The target is large ribosomal subunit protein uL24 from Neisseria meningitidis serogroup C / serotype 2a.

Target sequence: MNKIIKGDRVVVIAGKDKGKQGQVVRVLGDKVVVEGVNVVKRHQKPNPMRGIEGGIITKEMPLDISNIAILNPETNKADRVGIKLIENEGKVKRVRFFKSNGSIIGA

Starting binder sequence: QSLDDLLDNAFDYLDEQYDIADMYEDRGADVSEIEALYVEEYDILGQANRALEAVEAGDPSAEAELRRLMRELRRVSRESDRLLAEVKAAQ

Every structure and binding outcome here is a computer prediction, not a measurement.

## Mutant 1: F11N and D22H

On the binder's first helix, Phe11 rests against the target's Lys59 and Met61, while Asp22 forms a salt bridge with the target's Lys6. What happens when F11N and D22H are made together?

Predicted affinity falls sharply, and the model cannot place the binder with confidence. Losing either the aromatic packing or the charge pair could be responsible. The starting design remains the parent.

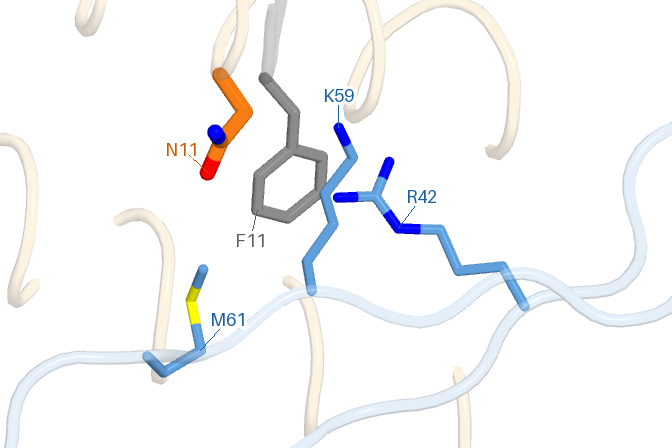
F11N near target Arg42, Lys59 and Met61, with the old side chain in gray, the new one in orange and target residues in blue. Each close-up shows one of several predicted models, with close polar atoms joined by dashes; the discussion ignores those that don't recur across predictions.

## Mutant 2: F11K and D15I

A turn along from Phe11, binder Asp15 pairs with target Arg26 and Lys59, and also meets Arg26 through packing and a backbone hydrogen bond. How does D15I fare alongside F11K, which replaces the ring lying on target Lys59 and Met61?

By the model, this mutant is far less likely to bind, and it is dropped. No reliable complex emerges. Adding a positive charge and removing a negative one probably suits this basic patch poorly, though neither edit can be blamed alone.

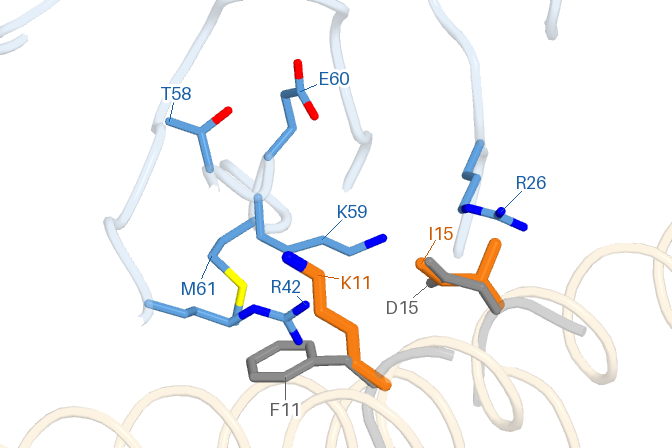
D15I and F11K laid onto the parent's pose, near target residues including Arg26, Lys59 and Met61.

## Mutant 3: V39L

Val39, on the binder's second helix, sits against target Lys31. What does the extra carbon of V39L do?

The edit is predicted to impair binding, so valine stays. The mutant's placement is too uncertain to show why, but the longer, differently branched leucine may fit the space less well.

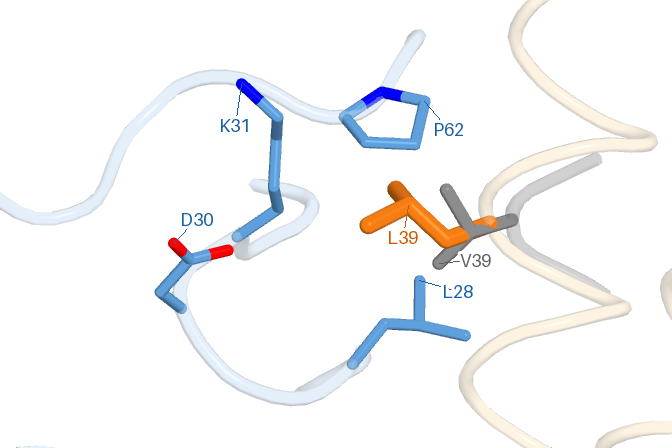
V39L beside target Leu28, Asp30, Lys31 and Pro62.

## Mutant 4: D22T

D22T puts a small, neutral side chain in place of binder Asp22, the partner of target Lys6. Can threonine stand in for the acid?

Predicted affinity drops steeply, and the parent is kept. The model finds no convincing way to seat the mutant. A hydroxyl can form hydrogen bonds but not a salt bridge, so the negative charge seems to matter here, which would also fit mutant 1.

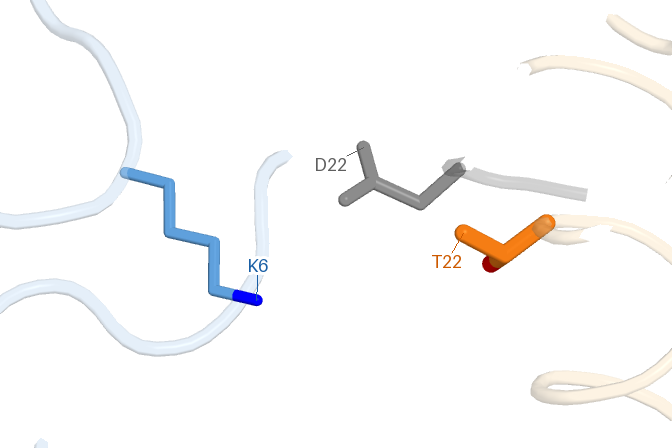
D22T beside target Lys6.

## Mutant 5: N9H

Asn9 lies on the binder's first helix and has no lasting contact with the target. Does the imidazole ring of N9H make a difference?

Predicted binding is about the same, and the edit is not carried forward. Histidine finds no steady partner either, suggesting that this position lies outside the working interface.

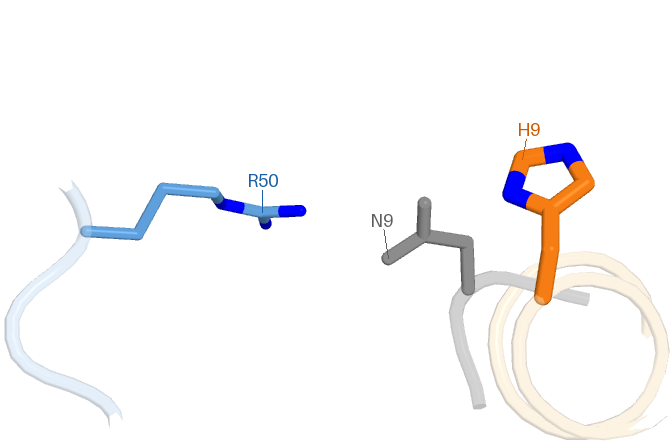
N9H with target Arg50.

## Mutant 6: Y42F

Tyr42, on the binder's second helix, lies against target Leu28 and Pro62. What follows when Y42F keeps the ring and removes its hydroxyl?

The edit is predicted to diminish binding greatly, and tyrosine is retained. The mutant has no dependable bound arrangement. The parent's packing contacts do not explain so large an effect, though the hydroxyl may have a polar role that they miss.

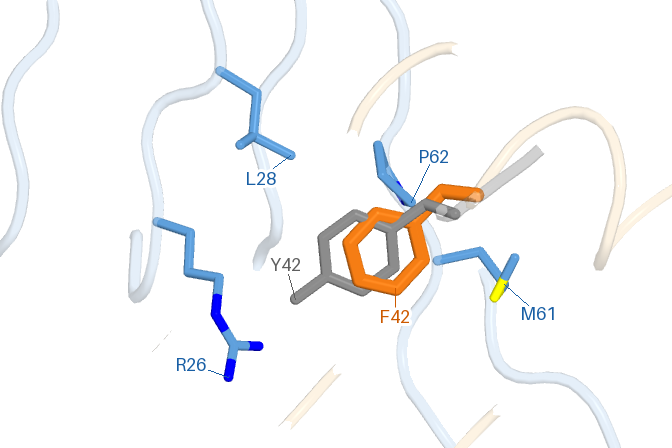
Y42F among target Arg26, Leu28, Met61 and Pro62.

## Mutant 7: Y18F

Tyr18, on the binder's first helix, covers target Arg26, Val27 and Leu28 and hydrogen-bonds to the Val27 backbone. How does the same substitution, Y18F, play out here?

The model rates this mutant less likely to bind, so the parent stands. Its position on the target is uncertain. Plausibly, phenylalanine keeps a bulky ring beside the target's strand without satisfying the polar backbone there.

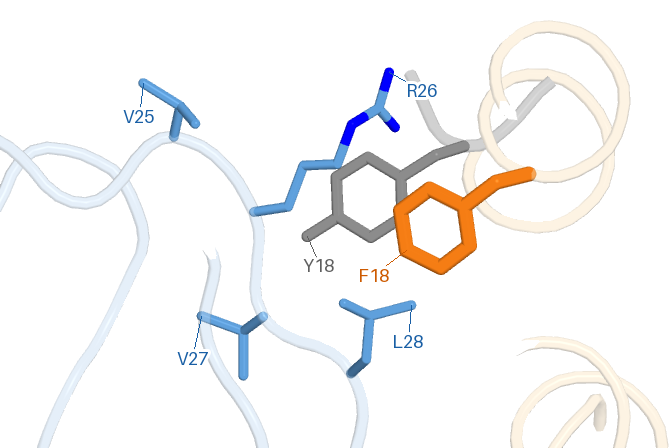
Y18F alongside target Val25, Arg26, Val27 and Leu28.

## Mutant 8: S2N

Ser2, in the loop at the binder's N-terminus, only grazes target Lys45. What comes of giving it an amide with S2N?

Predicted affinity hardly moves, and serine stays. The asparagine makes no persistent contact, so the glancing touch probably contributes little.

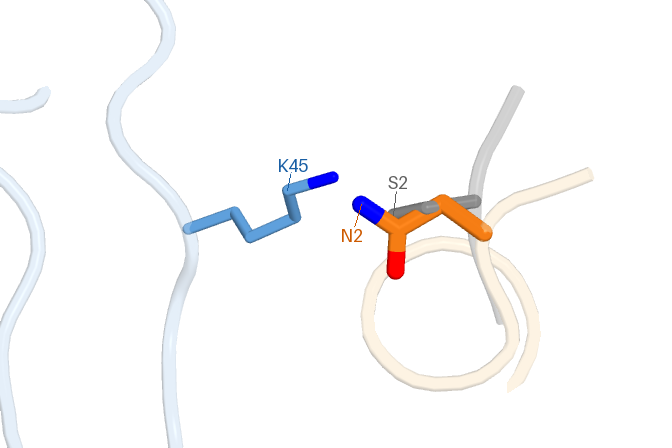
S2N near target Lys45.

## Mutant 9: D15W

Binder Asp15 bridges the positive charges of target Arg26 and Lys59. Aromatic rings can also interact with such groups, so how does D15W compare?

It is predicted to impair binding severely and is set aside. The model settles on no trustworthy complex. Tryptophan may be too bulky and too nonpolar for a spot between these charged side chains.

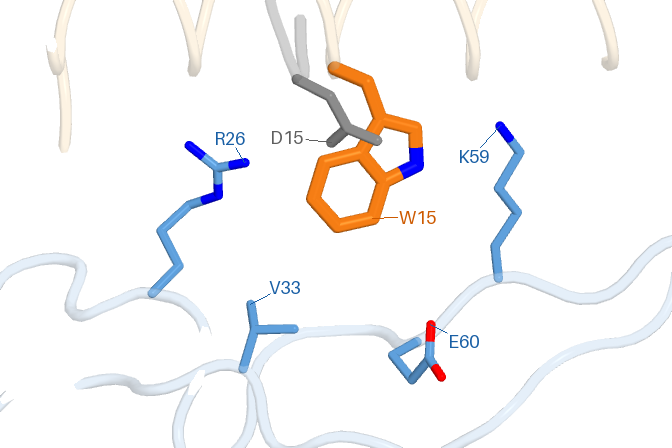
D15W with target Arg26, Val33, Lys59 and Glu60.

## Mutant 10: D15E

D15E keeps the charge that binder Asp15 offers to target Arg26 and Lys59, but moves it one methylene farther out. Does that distance matter?

Predicted affinity rises sharply, and this mutant becomes the parent. Binder Glu15 still pairs with Lys59 and leans on Arg26, but loses the salt bridge and backbone hydrogen bond to that arginine. Binder Asp19 also loses its bridge to Arg26. These contacts do not explain the gain; perhaps the longer side chain lets the helix sit more comfortably.

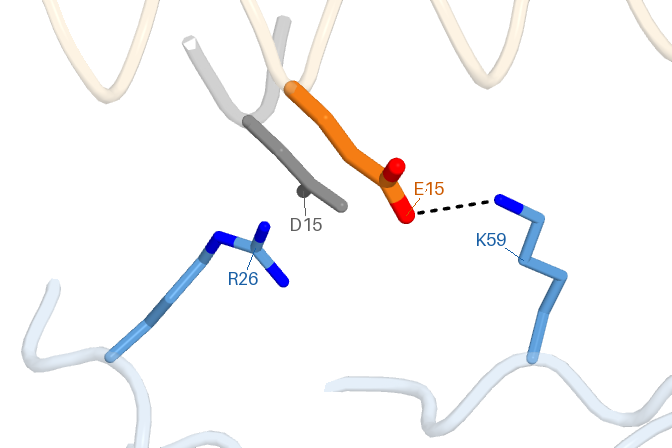
D15E with target Arg26 and Lys59.

## Mutant 11: Y18A and E35K

Binder Tyr18 still spans target Arg26 to Leu28 and bonds to the Val27 backbone. On the second helix, binder Glu35 touches target Leu28 and hydrogen-bonds to the backbone of Gly29. What do Y18A and E35K do together?

The pair is predicted to improve binding, and both edits pass into the parent. Ala18 nestles against target Arg26 and hydrogen-bonds to it through its own backbone, while Lys35 touches Leu28 and takes over the bond to Val27. Binder Asp19 regains its bridge to Arg26, binder Asp22 switches from target Lys6 to Arg26, and binder Glu15 no longer lies against that arginine.

Removing the ring may let Arg26 settle among the binder's acids while lysine satisfies the target's strand, but neither edit can be credited alone.

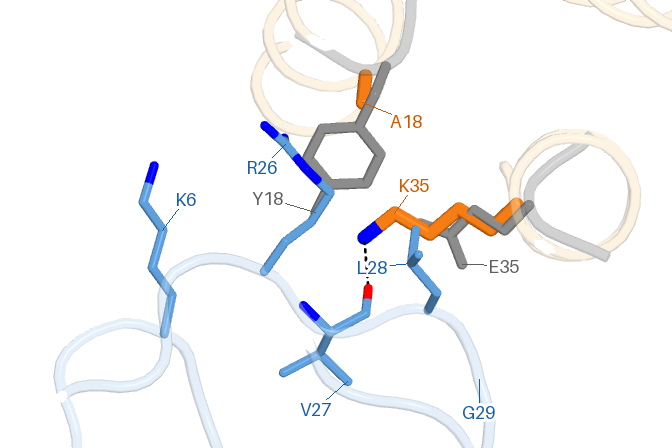
Y18A and E35K with target Lys6, Arg26, Val27, Leu28 and Gly29.

## Mutant 12: D8K

Asp8, on the binder's first helix, forms a salt bridge with target Arg42. What is the effect of reversing its charge with D8K?

By the model, the mutant is about as likely to bind as the parent, which is kept. Lys8 lies along target Ile57. Target Arg42 leaves binder Leu7, rests on binder Leu52 and pairs with binder Glu56. These new partners may make up for the lost bridge.

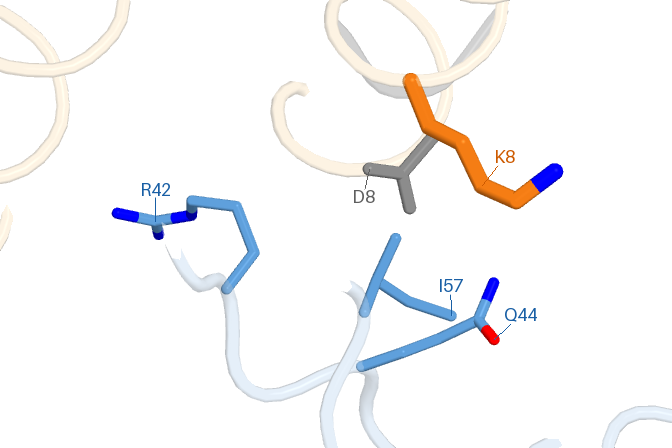
D8K near target Arg42, Gln44 and Ile57.

## Mutant 13: D12E and D19H

On the binder's first helix, Asp12 pairs with target Lys59, and Asp19 with target Arg26. What if D12E lengthens one acid while D19H replaces the other?

Predicted binding is essentially unchanged, and neither edit is adopted. Both salt bridges give way to faint contacts. They may be dispensable because binder Glu15 and Asp22 serve the same target residues.

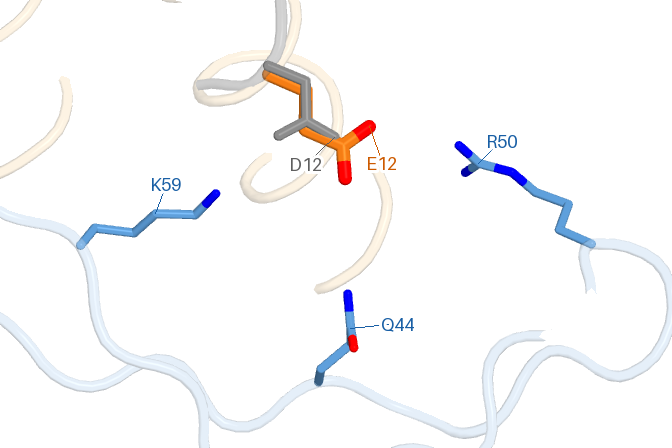
D12E with target Gln44, Arg50 and Lys59.

## Mutant 14: D5A

Asp5 sits early in the binder's first helix, without a steady partner on the target. Does D5A, which introduces a helix-favoring alanine, shift the prediction?

Predicted affinity holds level, and the parent stays. Alanine also makes no lasting contact, so this charge seems to matter little to the interface.

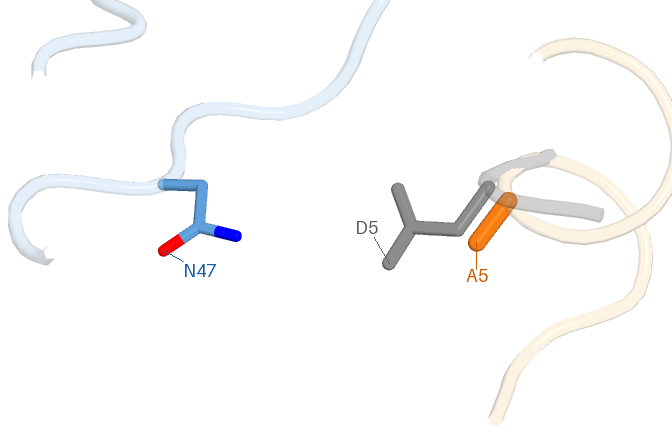
D5A with target Asn47.

## Mutant 15: Q1E

Gln1, at the tip of the binder's opening loop, has no regular contact with the target. How does this basic target respond to the extra negative charge of Q1E?

The model sees no real change in binding, and the edit is left behind. Glu1 remains unpaired, which suggests that an added acid does little without a partner in reach.

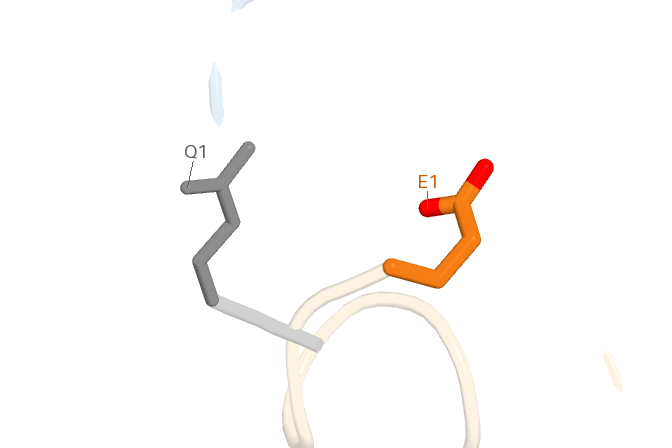
Q1E with the parent laid onto the mutant's pose and no target residue close enough to draw.

## Mutant 16: L7W and K35E

Leu7, on the binder's first helix, touches target Arg42, while binder Lys35 meets target Leu28 and bonds to the Val27 backbone. Where does combining L7W with the reversion K35E lead?

Predicted binding stays about where it was, so the parent is unchanged. Trp7 spreads over target Val40, Arg42 and Lys59, and Glu35 keeps only the Leu28 contact. Binder Glu15 shifts its bridge from Lys59 to target Arg26, while binder Tyr42 gains a hydrogen bond to Arg26 and leaves target Met61. Wider packing may offset the lost backbone bond, or both edits may matter little.

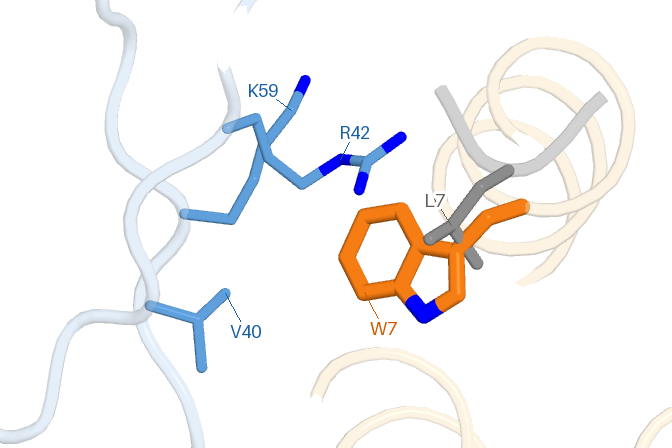
L7W with target Val40, Arg42 and Lys59.

## Mutant 17: E15D and K35R

Binder Glu15 pairs with target Lys59, and binder Lys35 engages the target's Val27 backbone and Leu28. E15D and K35R preserve both charges while changing their reach. What is the result?

This mutant is far less likely to bind, by the model, and is discarded. Asp15 still bridges to Lys59, and Arg35 touches Leu28 but misses Val27. Binder Asp12 loses its bridge to Lys59, binder Ala18 its backbone bond to target Arg26, and binder Tyr38 its contact with Leu28. Mutant 10 makes the shortening at position 15 a likely cause, although the arginine may contribute.

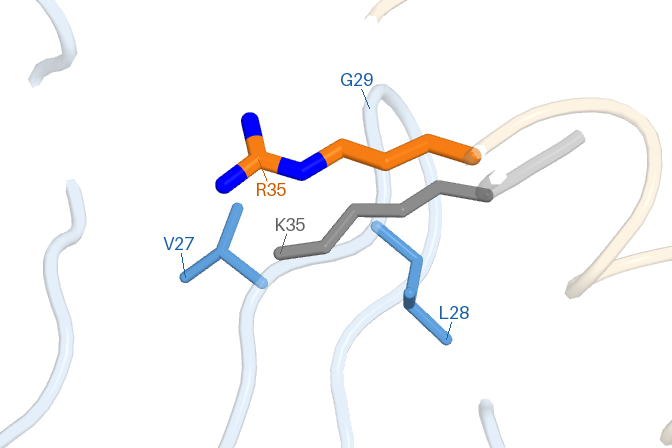
K35R beside target Val27, Leu28 and Gly29.

## Mutant 18: D8L

Binder Asp8 still pairs with target Arg42. What happens when D8L exchanges that acid for a hydrophobic side chain?

The edit is predicted to boost binding, and the mutant becomes the parent. Leu8 tucks against target Arg42, Gln44 and Ile57. As with D8K, Arg42 trades binder Leu7 for binder Leu52 and Glu56. Since both mutants share that rearrangement, leucine's advantage probably comes from covering the patch more fully without placing a positive charge near the arginine.

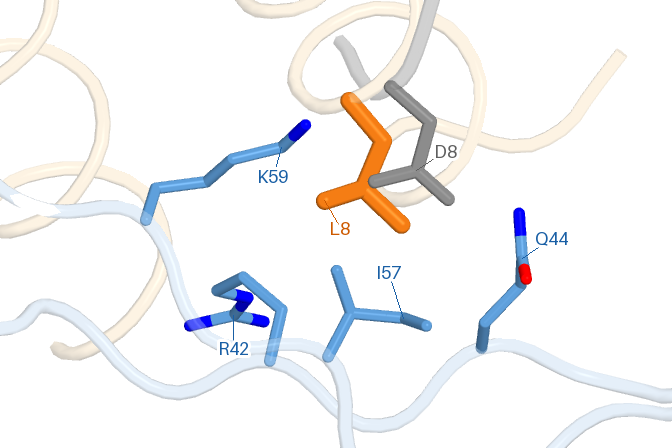
D8L among target Arg42, Gln44, Ile57 and Lys59.

## Mutant 19: E15Q

In this parent, binder Glu15 forms a salt bridge with target Lys59 and a backbone hydrogen bond to target Arg26. What does E15Q do by keeping the length and removing the charge?

Predicted affinity is little changed, and glutamate is retained. Gln15 loses both interactions and merely brushes Arg26. Taken with the other edits here, this suggests that a polar side chain of suitable length matters more than the charge.

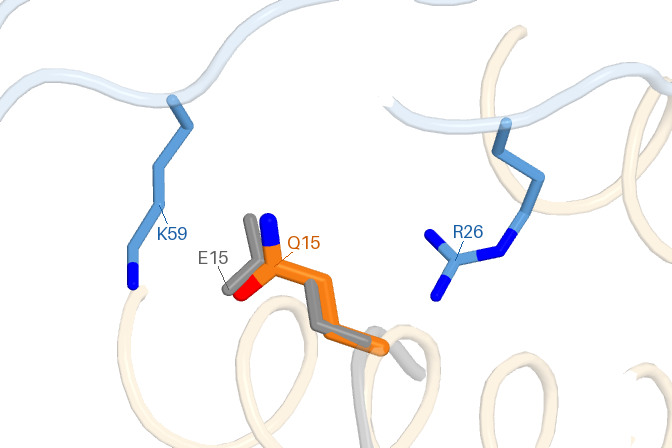
E15Q with target Arg26 and Lys59.

## What this target wants from a binder

The best design carries D8L, D15E, Y18A and E35K. By the model, it is far more likely to bind than the starting design, and its interface is predicted with confidence.

Final binder sequence: QSLDDLLLNAFDYLEEQADIADMYEDRGADVSEIKALYVEEYDILGQANRALEAVEAGDPSAEAELRRLMRELRRVSRESDRLLAEVKAAQ

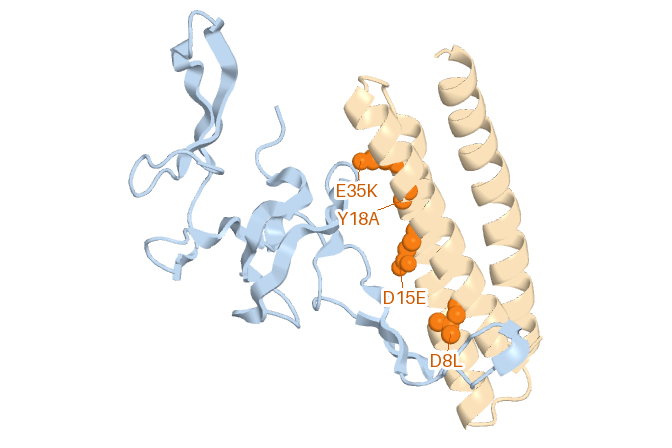
The whole final complex, with the target in pale blue, the binder in pale orange and the side chains changed by D8L, D15E, Y18A and E35K as orange spheres.

The predictions favor two helices laid across the target's strands, offering acids to its basic residues and nonpolar surface to its exposed side chains. On the binder's first helix, they favor leucine at position 8, against target Arg42, Gln44 and Ile57, and glutamate or glutamine at 15. Position 22 appears to need an acid, which in the final complex pairs with target Arg26. Binder Phe11, on target Lys59 and Met61, looks worth keeping, although it is only ever changed alongside another residue.

On the binder's second helix, the predictions favor compact valine at 39, beside target Leu28 and Lys31, and tyrosine at 42. In the final complex that tyrosine covers target Leu28, Met61 and Pro62 and hydrogen-bonds to Arg26, which may explain the value of its hydroxyl. Binder Ala18 and Lys35 are favored as a pair, with the lysine reaching the target's Val27 backbone.

The changes to avoid, by the model, are short aspartate or bulky tryptophan at binder position 15, loss of the acid at 22, leucine at 39, and phenylalanine in place of tyrosine at 18 or 42. The edits tried at binder positions 1, 2, 5 and 9, and at 12 and 19 together, leave predicted binding much the same. At the center of this interface, a single methylene or hydroxyl can move the prediction more than a whole charge does at its edge.